The target is a DUF427 domain-containing protein from Pseudomonas sp. Bc-h.

Target sequence: MKIPGPDHPITISPLKGRVTVQFKGVQVAQSDKALELKEAQYPAVIYVPRSDISIEHYVRTEHRTHCPYKGDASYFSLTADGQSAENAVWTYEEAYPSVKEIEGHVAFYPDKVTLKVH

Starting nanobody binder, numbered sequentially along its chain: QVQLQESGGGLVQAGGSLRLSCAASGSISSIKGMGWYRQAPGKEREQVAGIISDGSTSYADSVKGRFTISRDNDTVYLQMNSLKPEDTAVYYCAAGLRLIPPAGFTPDYWGQGTQVTVSS

Predicted complex (target, then binder):
Amino acid sequence: MKIPGPDHPITISPLKGRVTVQFKGVQVAQSDKALELKEAQYPAVIYVPRSDISIEHYVRTEHRTHCPYKGDASYFSLTADGQSAENAVWTYEEAYPSVKEIEGHVAFYPDKVTLKVH
Amino acid sequence: QVQLQESGGGLVQAGGSLRLSCAASGSISSIKGMGWYRQAPGKEREQVAGIISDGSTSYADSVKGRFTISRDNDTVYLQMNSLKPEDTAVYYCAAGLRLIPPAGFTPDYWGQGTQVTVSS
């Protein structure tokens, strides 16, 4: 486990506005309570509360990744209208203490969904 | 420019182990991620494992728990245990200059590949 600091900063803040997420023209999430995670020089990531997703479109997979700063990510595939995107959604079920705020949220690969902030 | 040289491939019986190495040379200061891909005959090249500059790792589901990626300076390793005939492929080292978190990178440079053959 690594701790965020000057060499690898992580900040989490409320995202102002409404977020909608669409997959193949189908809305799969809408939230007024999304978070924005900024990490080092990475593009910012929008985290949407799991309570704000349309769960019928999400299929949990066995895929995992590990981040030494955030912990182990679990994944969902997206499905809609007979189409799917494998492992398009990640979540940290047991986030490390420094990023605990993102627990209970999901994030999306930007090339697999249309995410808009209104 | 970056050059990648794989080594450690070969013939092994099912259940055996191999360790692949990939040494990077050239303009290596800009490398943000490294990893291994494989391509079996008649199939598309697929990612096997990746490691990025923050230490994050990713594995294909088919190798999870059997393969371990690690990095020491400019060399990346793939420890392959409990090998199966389905693991038979040409294994390519890749390096990327751009990250796709969590744990991803864009493969900008490729090695020549090393053959791994797992006999039943």

All structures and binding effects described here are computed predictions, not measurements.

Trial 1. How does the binder with p.Ser56Arg and p.Pro102Leu fare compared with the current lead, the starting design?

Prediction: It fares far worse. In the lead, binder Ser56 in CDR2 only grazes target His66, Cys67 and Pro68, while binder Pro102 in CDR3 rests against target Trp90 and Tyr109. Proline rings often sit well on aromatic faces, but the variant cannot be placed reliably, and neither edit can be blamed separately.

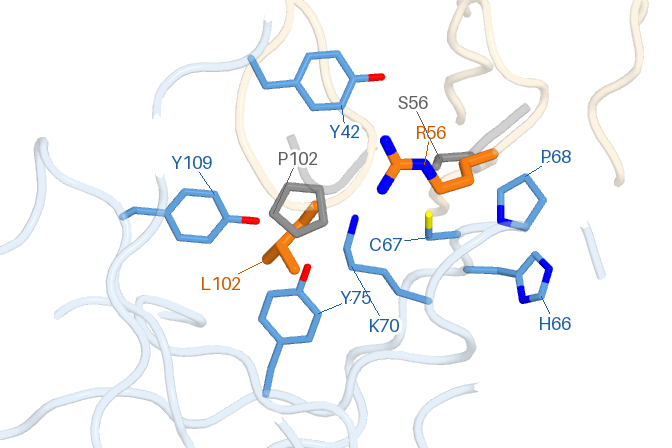
The p.Pro102Leu and p.Ser56Arg variant is laid onto the earlier pose, with old side chains gray, new ones orange and target residues, including His66 and Tyr109, blue. Here and below, any dashes link polar atoms that lie close in one sampled model; the discussion ignores those that don't recur across predictions.

Trial 2. Is the variant with p.Leu99Ala and p.Pro102Leu worth pursuing for binding?

Prediction: No, it is expected to bind far worse. Binder Leu99, in CDR3, lies against target Tyr42, and alanine offers that ring much less nonpolar surface. Replacing binder Pro102 as well may disturb both aromatic contact sites, though no dependable bound structure emerges to show this.

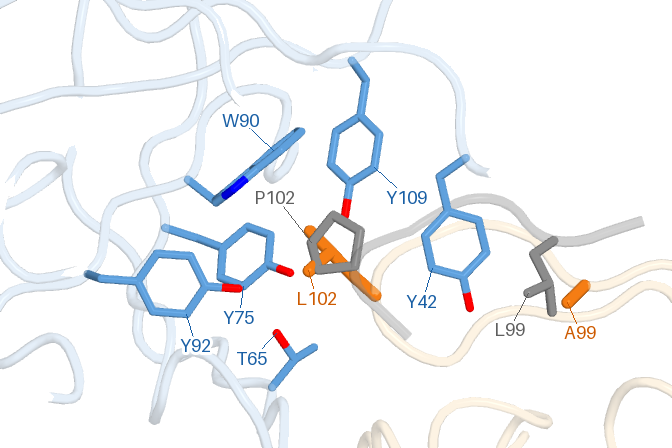
Edits p.Pro102Leu and p.Leu99Ala are shown with target Tyr42, Trp90 and Tyr109.

Trial 3. Is the variant with p.Leu99Tyr and p.Ala103Gly likely to gain or lose affinity?

Prediction: Likely to lose a great deal. Binder Tyr99 keeps leucine's contact with target Tyr42 and adds packing and a hydrogen bond with target Gln41. Further along CDR3, Gly103 loses alanine's hold on target Thr65. The missing methyl group and a looser loop may outweigh the new contacts, but the edits are not tested apart here.

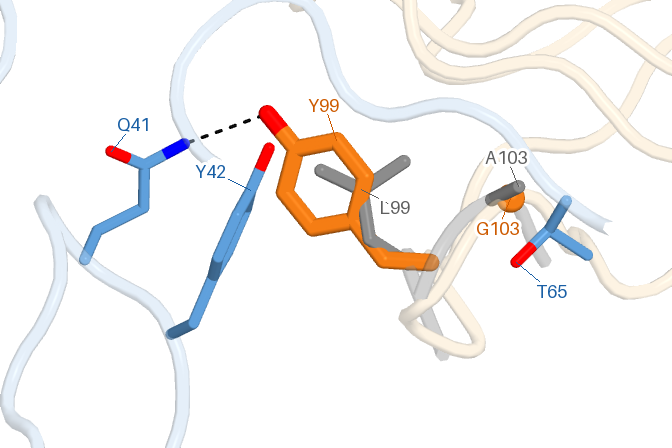
Edits p.Leu99Tyr and p.Ala103Gly are shown with target Gln41, Tyr42 and Thr65.

Trial 4. Would p.Ser56Leu with p.Ala103Leu leave the nanobody binding any differently from the current lead?

Prediction: Yes, it is expected to bind far more weakly. Two small binder side chains, one skimming target His66 to Pro68 and the other against target Thr65, become bulky leucines. Crowding is plausible, although the variant's position on the target is too uncertain to tell.

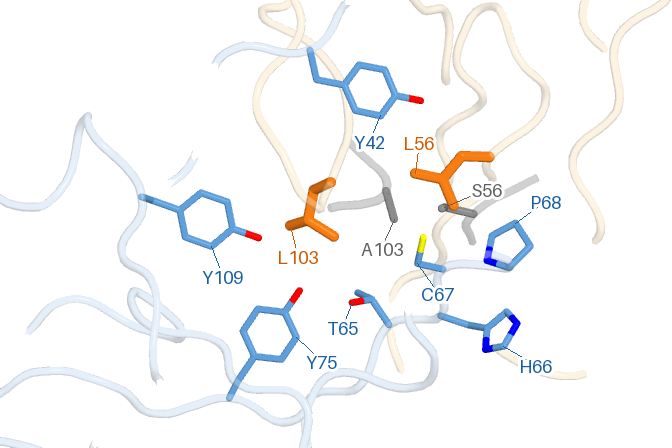
Edits p.Ser56Leu and p.Ala103Leu appear with target Thr65, His66, Cys67 and Pro68.

Trial 5. Do p.Ser56Asn and p.Pro102Glu make a better binder, a worse one or an equivalent?

Prediction: A far worse binder, with no trustworthy model of the complex. Asparagine modestly enlarges binder position 56, while glutamate introduces a charge where proline meets target Trp90 and Tyr109. Burying that charge among aromatic rings could be costly, though either edit may contribute.

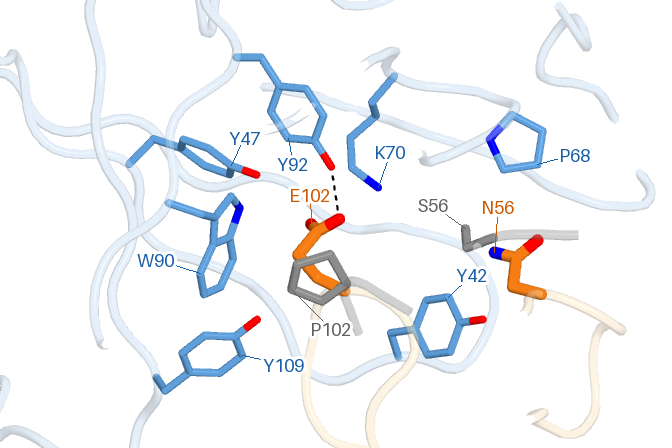
Edits p.Pro102Glu and p.Ser56Asn appear with target Pro68, Trp90 and Tyr109.

Trial 6. How does the variant with p.Thr57Ile and p.Ala103Gly fare compared with the current lead?

Prediction: It fares far worse. Binder Thr57, in CDR2, forms a backbone-to-backbone hydrogen bond with target His66, which isoleucine could in principle keep. The new contacts cannot be read with confidence. Since trial 3 also has Gly103, removing the side chain that meets target Thr65 is a reasonable suspect.

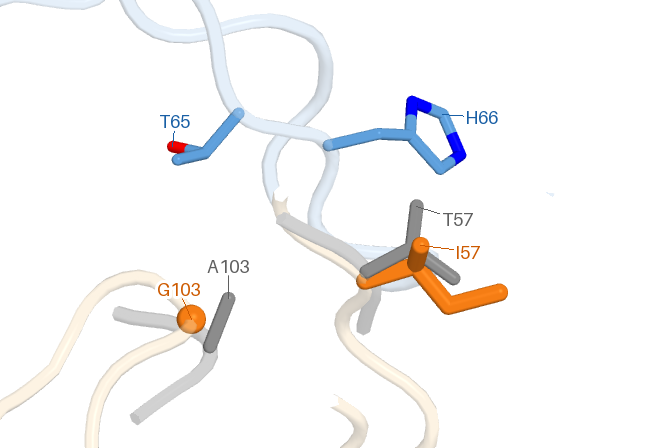
Edits p.Thr57Ile and p.Ala103Gly are drawn with target Thr65 and His66.

Trial 7. Is the variant with p.Arg98Ser and p.Leu99Tyr worth pursuing for binding?

Prediction: No, its computed binding is far worse. Neither arginine nor serine at binder position 98, in CDR3, touches the target consistently, and Tyr99 meets target Tyr42 as leucine does. The contacts do not explain the loss; Arg98 might help support the loop's shape.

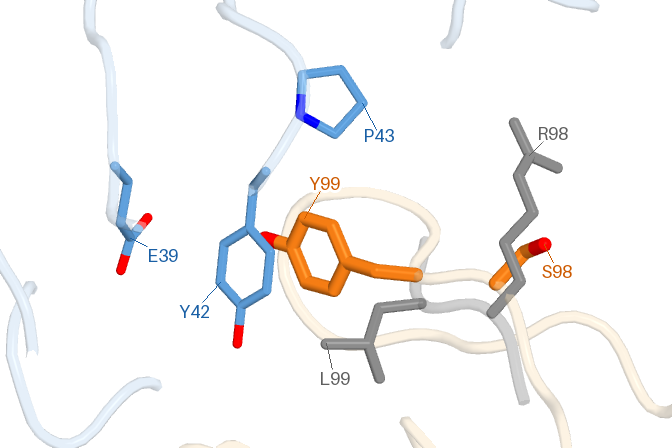
Edits p.Leu99Tyr and p.Arg98Ser are drawn with target Glu39, Tyr42 and Pro43.

Trial 8. Is the variant with p.Leu99Tyr and p.Pro102Arg likely to gain or lose affinity?

Prediction: Likely to lose heavily. No convincing bound arrangement is found. Long, charged arginine seems a poor substitute for the compact proline against target Trp90 and Tyr109, but the accompanying edit beside target Tyr42 prevents a firm attribution.

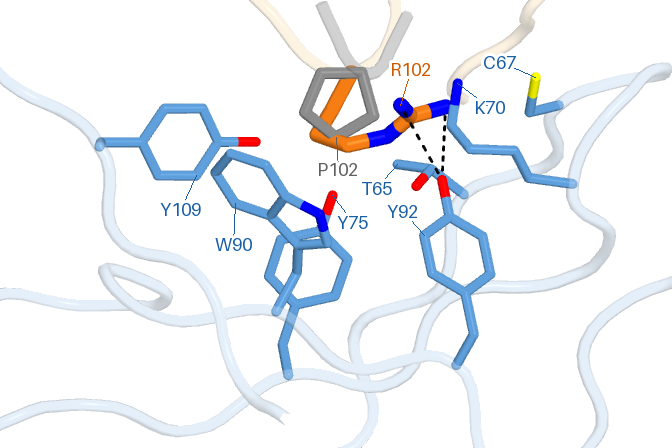
Edit p.Pro102Arg is shown with target Tyr75, Trp90, Tyr92 and Tyr109.

Trial 9. Would p.Thr57Tyr with p.Ala103Thr leave the nanobody binding any differently from the current lead?

Prediction: Yes, it is expected to bind more strongly. Binder Tyr57 retains the backbone hydrogen bond to target His66 and now also packs against that residue, plausibly because its ring offers a broad surface. Binder Thr103 preserves the contact with target Thr65. Elsewhere, binder Ile52 meets target Tyr42, binder Ser58 meets target Thr65, and binder Asp54 gains a backbone hydrogen bond with target Lys2, suggesting that CDR2 settles closer. Both edits enter the current lead, sharing the credit.

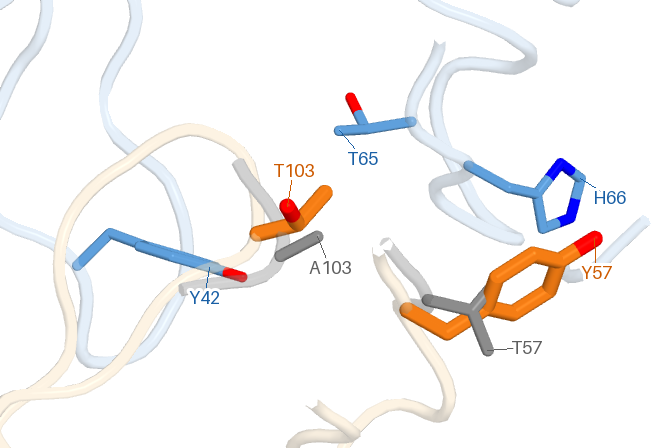
Edits p.Thr57Tyr and p.Ala103Thr are shown with target Tyr42, Thr65 and His66.

Trial 10. Do p.Tyr57Thr and p.Thr103His make a better binder, a worse one or an equivalent?

Prediction: A far worse binder. The pair removes the ring lying against target His66 and puts a larger side chain at the position facing target Thr65. Lost packing and crowding could both matter, but the variant has no reliable placement from which to judge.

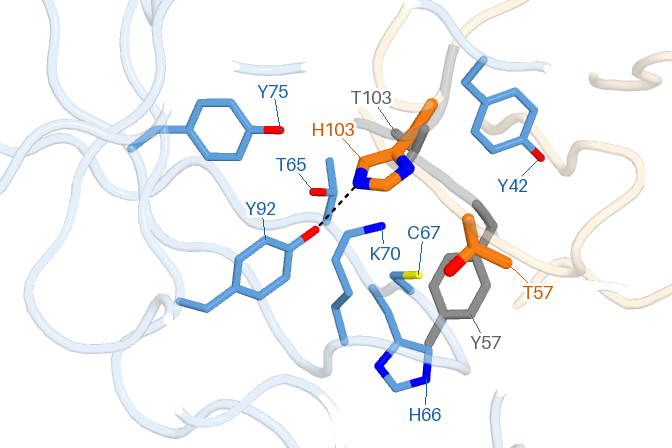
Edits p.Thr103His and p.Tyr57Thr appear with target Thr65, His66 and Tyr75.

Trial 11. How does the variant with p.Tyr57Thr and p.Leu99Phe fare compared with the current lead?

Prediction: It fares worse. Binder Thr57 keeps only the backbone bond to target His66. Binder Phe99 touches target Tyr42, whereas leucine in this lead also reaches target Gln41. Target Tyr42 gains packing from binder Asp54, but loses that from binder Ile52 and Pro101, along with a backbone hydrogen bond involving binder Pro102. This thinner interface may explain the decline.

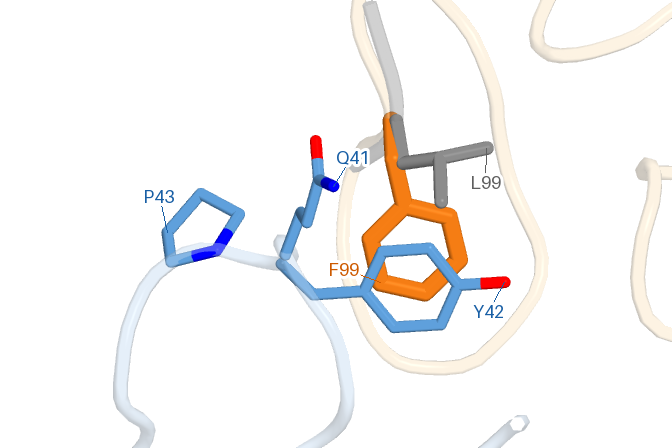
Edit p.Leu99Phe appears with target Gln41, Tyr42 and Pro43.

Trial 12. Is the p.Gly55Ser variant worth pursuing for binding?

Prediction: No, it is expected to bind far worse. Binder Gly55, in CDR2, just brushes target Pro68. Serine brushes target Lys2 as well, but neighbouring binder Asp54 loses its backbone hydrogen bond with that lysine. Glycine permits backbone angles that other residues resist, so it may be needed to shape this turn.

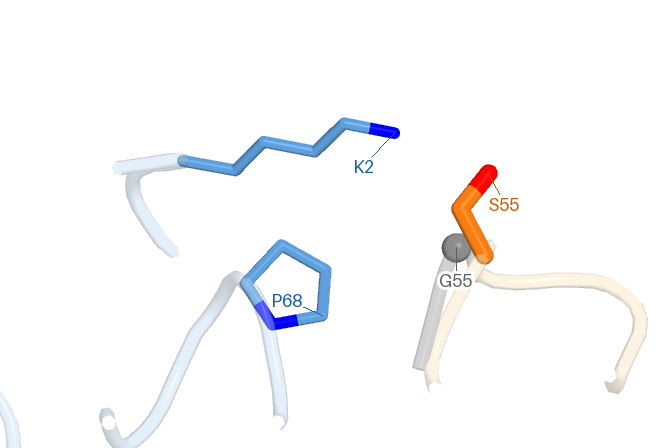
Edit p.Gly55Ser is drawn with target Lys2 and Pro68.

Trial 13. Is the variant with p.Lys32Ser and p.Ser53Arg likely to gain or lose affinity?

Prediction: Likely to gain affinity. Binder position 32, in CDR1, gives up a faint contact with target Gln41, and position 53, in CDR2, has no lasting target contact before or after. Binder Asp54 gains packing against target Tyr42 while binder Ile52 and Pro101 lose theirs, and binder Leu99 leaves target Gln41. These shifts do not readily explain the gain. Both edits are carried into the current lead.

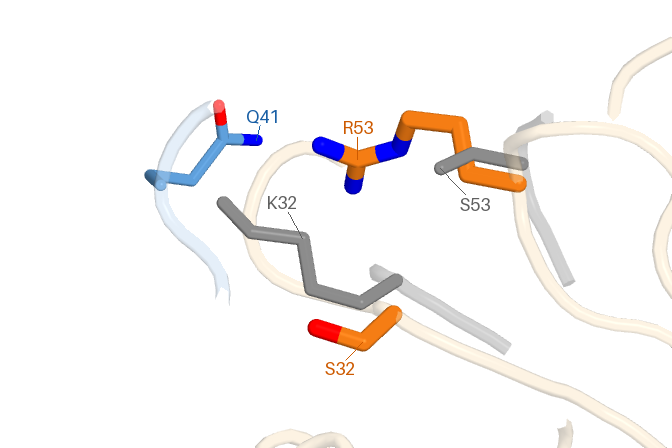
Edits p.Lys32Ser and p.Ser53Arg are drawn with target Gln41.

Trial 14. Would p.Pro102Val leave the nanobody binding any differently from the current lead?

Prediction: Yes, its modelled binding is far weaker. Valine still meets target Trp90 but trades packing against target Tyr109 for a backbone hydrogen bond. Binder Pro101 also gains a backbone bond with that tyrosine, while losing contact with target Pro43 and Val45. This lone edit suggests that similar size and nonpolar character are insufficient: proline's ring probably both fits the aromatic surface and holds the loop in shape.

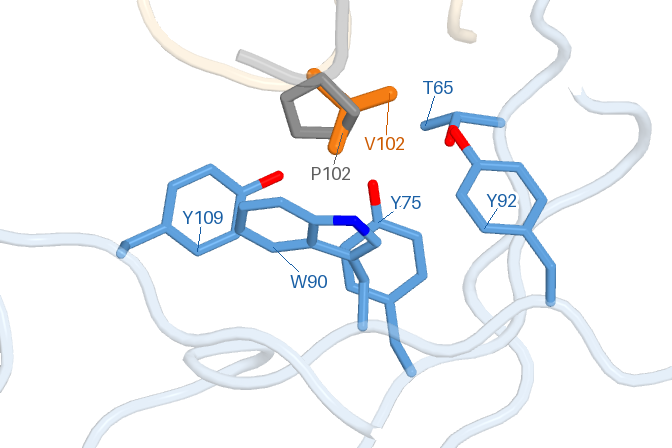
Edit p.Pro102Val is shown with target Trp90, Tyr92 and Tyr109.

Trial 15. Does p.Tyr57Thr make a better binder, a worse one or an equivalent?

Prediction: A far worse binder. The backbone hydrogen bond to target His66 survives, but the packing against it disappears. With this reversal isolated, the tyrosine side chain appears valuable in itself, which supports a role for it in the gain of trial 9.

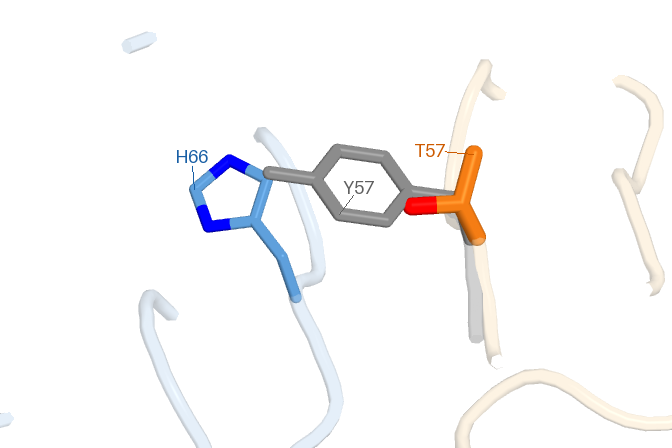
Edit p.Tyr57Thr is shown with target His66.

Trial 16. How does the variant with p.Tyr59Lys and p.Pro101Ala fare compared with the current lead?

Prediction: It fares far worse. Binder Tyr59, in CDR2, lightly touches target His63; lysine does too, and brings its positive charge near target Arg64. Binder Pro101 sits against target Pro43 and Val45, whereas alanine merely skims target Trp90 and Tyr109. Lost nonpolar packing, a looser CDR3 or charge repulsion could each contribute.

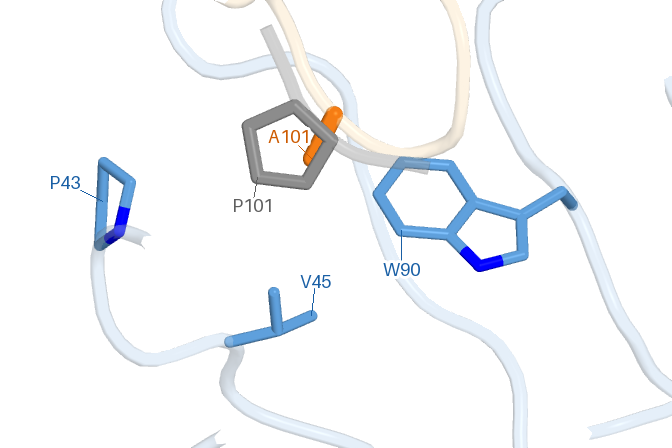
Edit p.Pro101Ala appears with target Pro43, Val45 and Trp90.

Trial 17. Is the p.Leu99Tyr variant worth pursuing for binding?

Prediction: Yes, it is expected to bind better, and it becomes the current lead. Tyrosine, like leucine, lies against target Tyr42, while binder Pro101 loses contact with target Pro43. Two aromatic rings may pair more favorably, though the contacts alone do not establish why. The losses with this edit in trials 3, 7 and 8 may therefore reflect its companion edits or the earlier binder sequence.

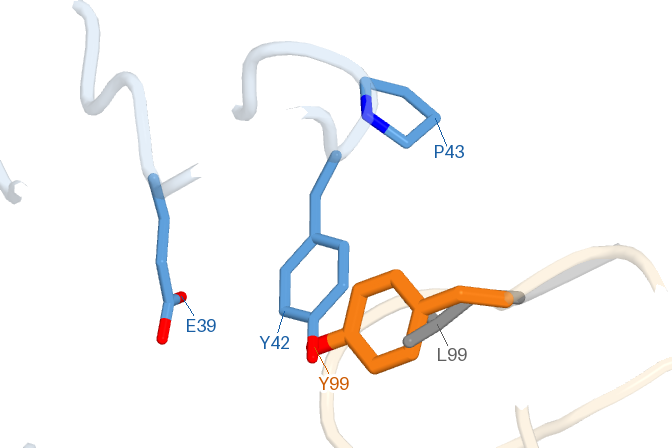
Edit p.Leu99Tyr appears with target Glu39, Tyr42 and Pro43.

Trial 18. Is the p.Tyr99Arg variant likely to gain or lose affinity?

Prediction: Likely to lose a great deal. Arginine maintains contact with target Tyr42 and forms a salt bridge with target Glu39, but it also approaches the positive charge of target Lys70. Binder Asp54 stops packing against target Tyr42. Repulsion and poorer packing may cost more than the salt bridge returns.

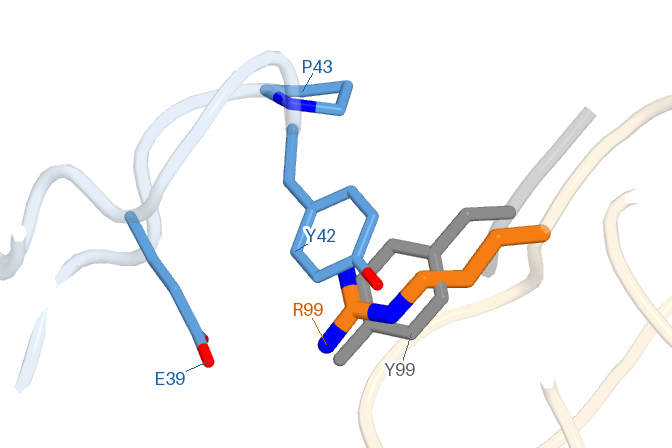
Edit p.Tyr99Arg is drawn with target Glu39, Tyr42 and Pro43.

Trial 19. Would p.Ser58Phe with p.Pro101Ser leave the nanobody binding any differently from the current lead?

Prediction: Yes, it is expected to bind far more weakly. Binder Phe58, in CDR2, keeps serine's contact with target Thr65. Binder Ser101 exchanges proline's packing against target Val45 and Trp90 for glancing contacts with target Trp90 and Tyr109. In the binder's framework, Asp61 loses both its hydrogen bond and its packing with target His63. Either the added bulk or the missing proline might shift the binder.

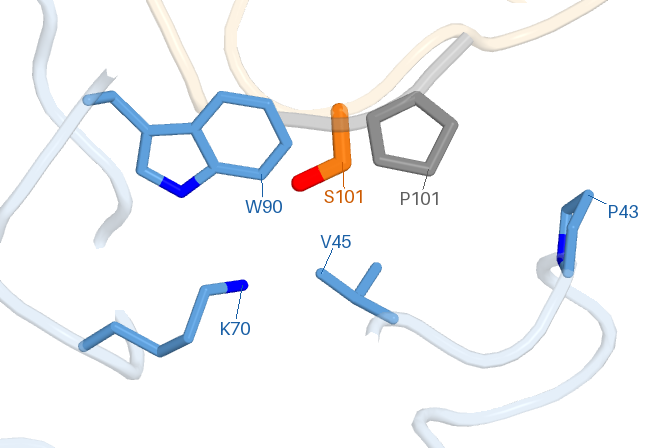
Edit p.Pro101Ser is drawn with target Pro43, Val45, Lys70 and Trp90.

The best design overall is the lead from trial 17, carrying p.Lys32Ser, p.Ser53Arg, p.Thr57Tyr, p.Leu99Tyr and p.Ala103Thr. It is predicted to bind far better than the start, with a confidently modelled interface.

Final sequence: QVQLQESGGGLVQAGGSLRLSCAASGSISSISGMGWYRQAPGKEREQVAGIIRDGSYSYADSVKGRFTISRDNDTVYLQMNSLKPEDTAVYYCAAGLRYIPPTGFTPDYWGQGTQVTVSS

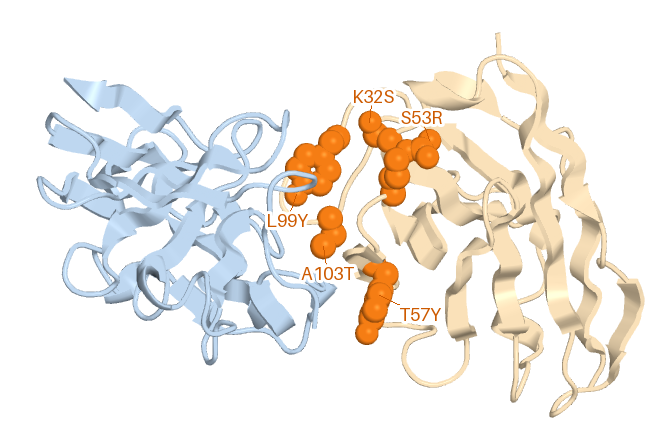
The whole final complex shows the target in pale blue and the binder in pale orange, with side chains that differ from the start as orange spheres.

Against this target, the predictions favor an interface carried by CDR2 and CDR3. In CDR2, they favor tyrosine at binder position 57, adding packing to the backbone bond with target His66, and glycine at 55. Small binder serines at 56 and 58 meet target Cys67 and Thr65, respectively. Binder Asp54 engages target Lys2, His8 and Tyr42, and the binder's framework Asp61 holds target His63, although neither aspartate is tested by an edit. Binder Ser32 and Arg53 are favored as a pair, for unclear reasons.

In CDR3, the predictions favor binder Tyr99 against target Tyr42, rigid prolines at 101 and 102 against the surface formed by target Val45, Trp90 and Tyr109, and a compact side chain such as threonine at 103 against target Thr65. Single edits argue against serine at binder position 55, threonine at 57, arginine at 99 and valine at 102. Paired edits caution, less firmly, against enlarging binder Ser56 or Ser58, replacing binder Tyr59, Arg98 or Pro101, or placing glycine or a bulky residue at 103. The predictions do not favor gaining a hydrogen bond or salt bridge at the expense of close packing.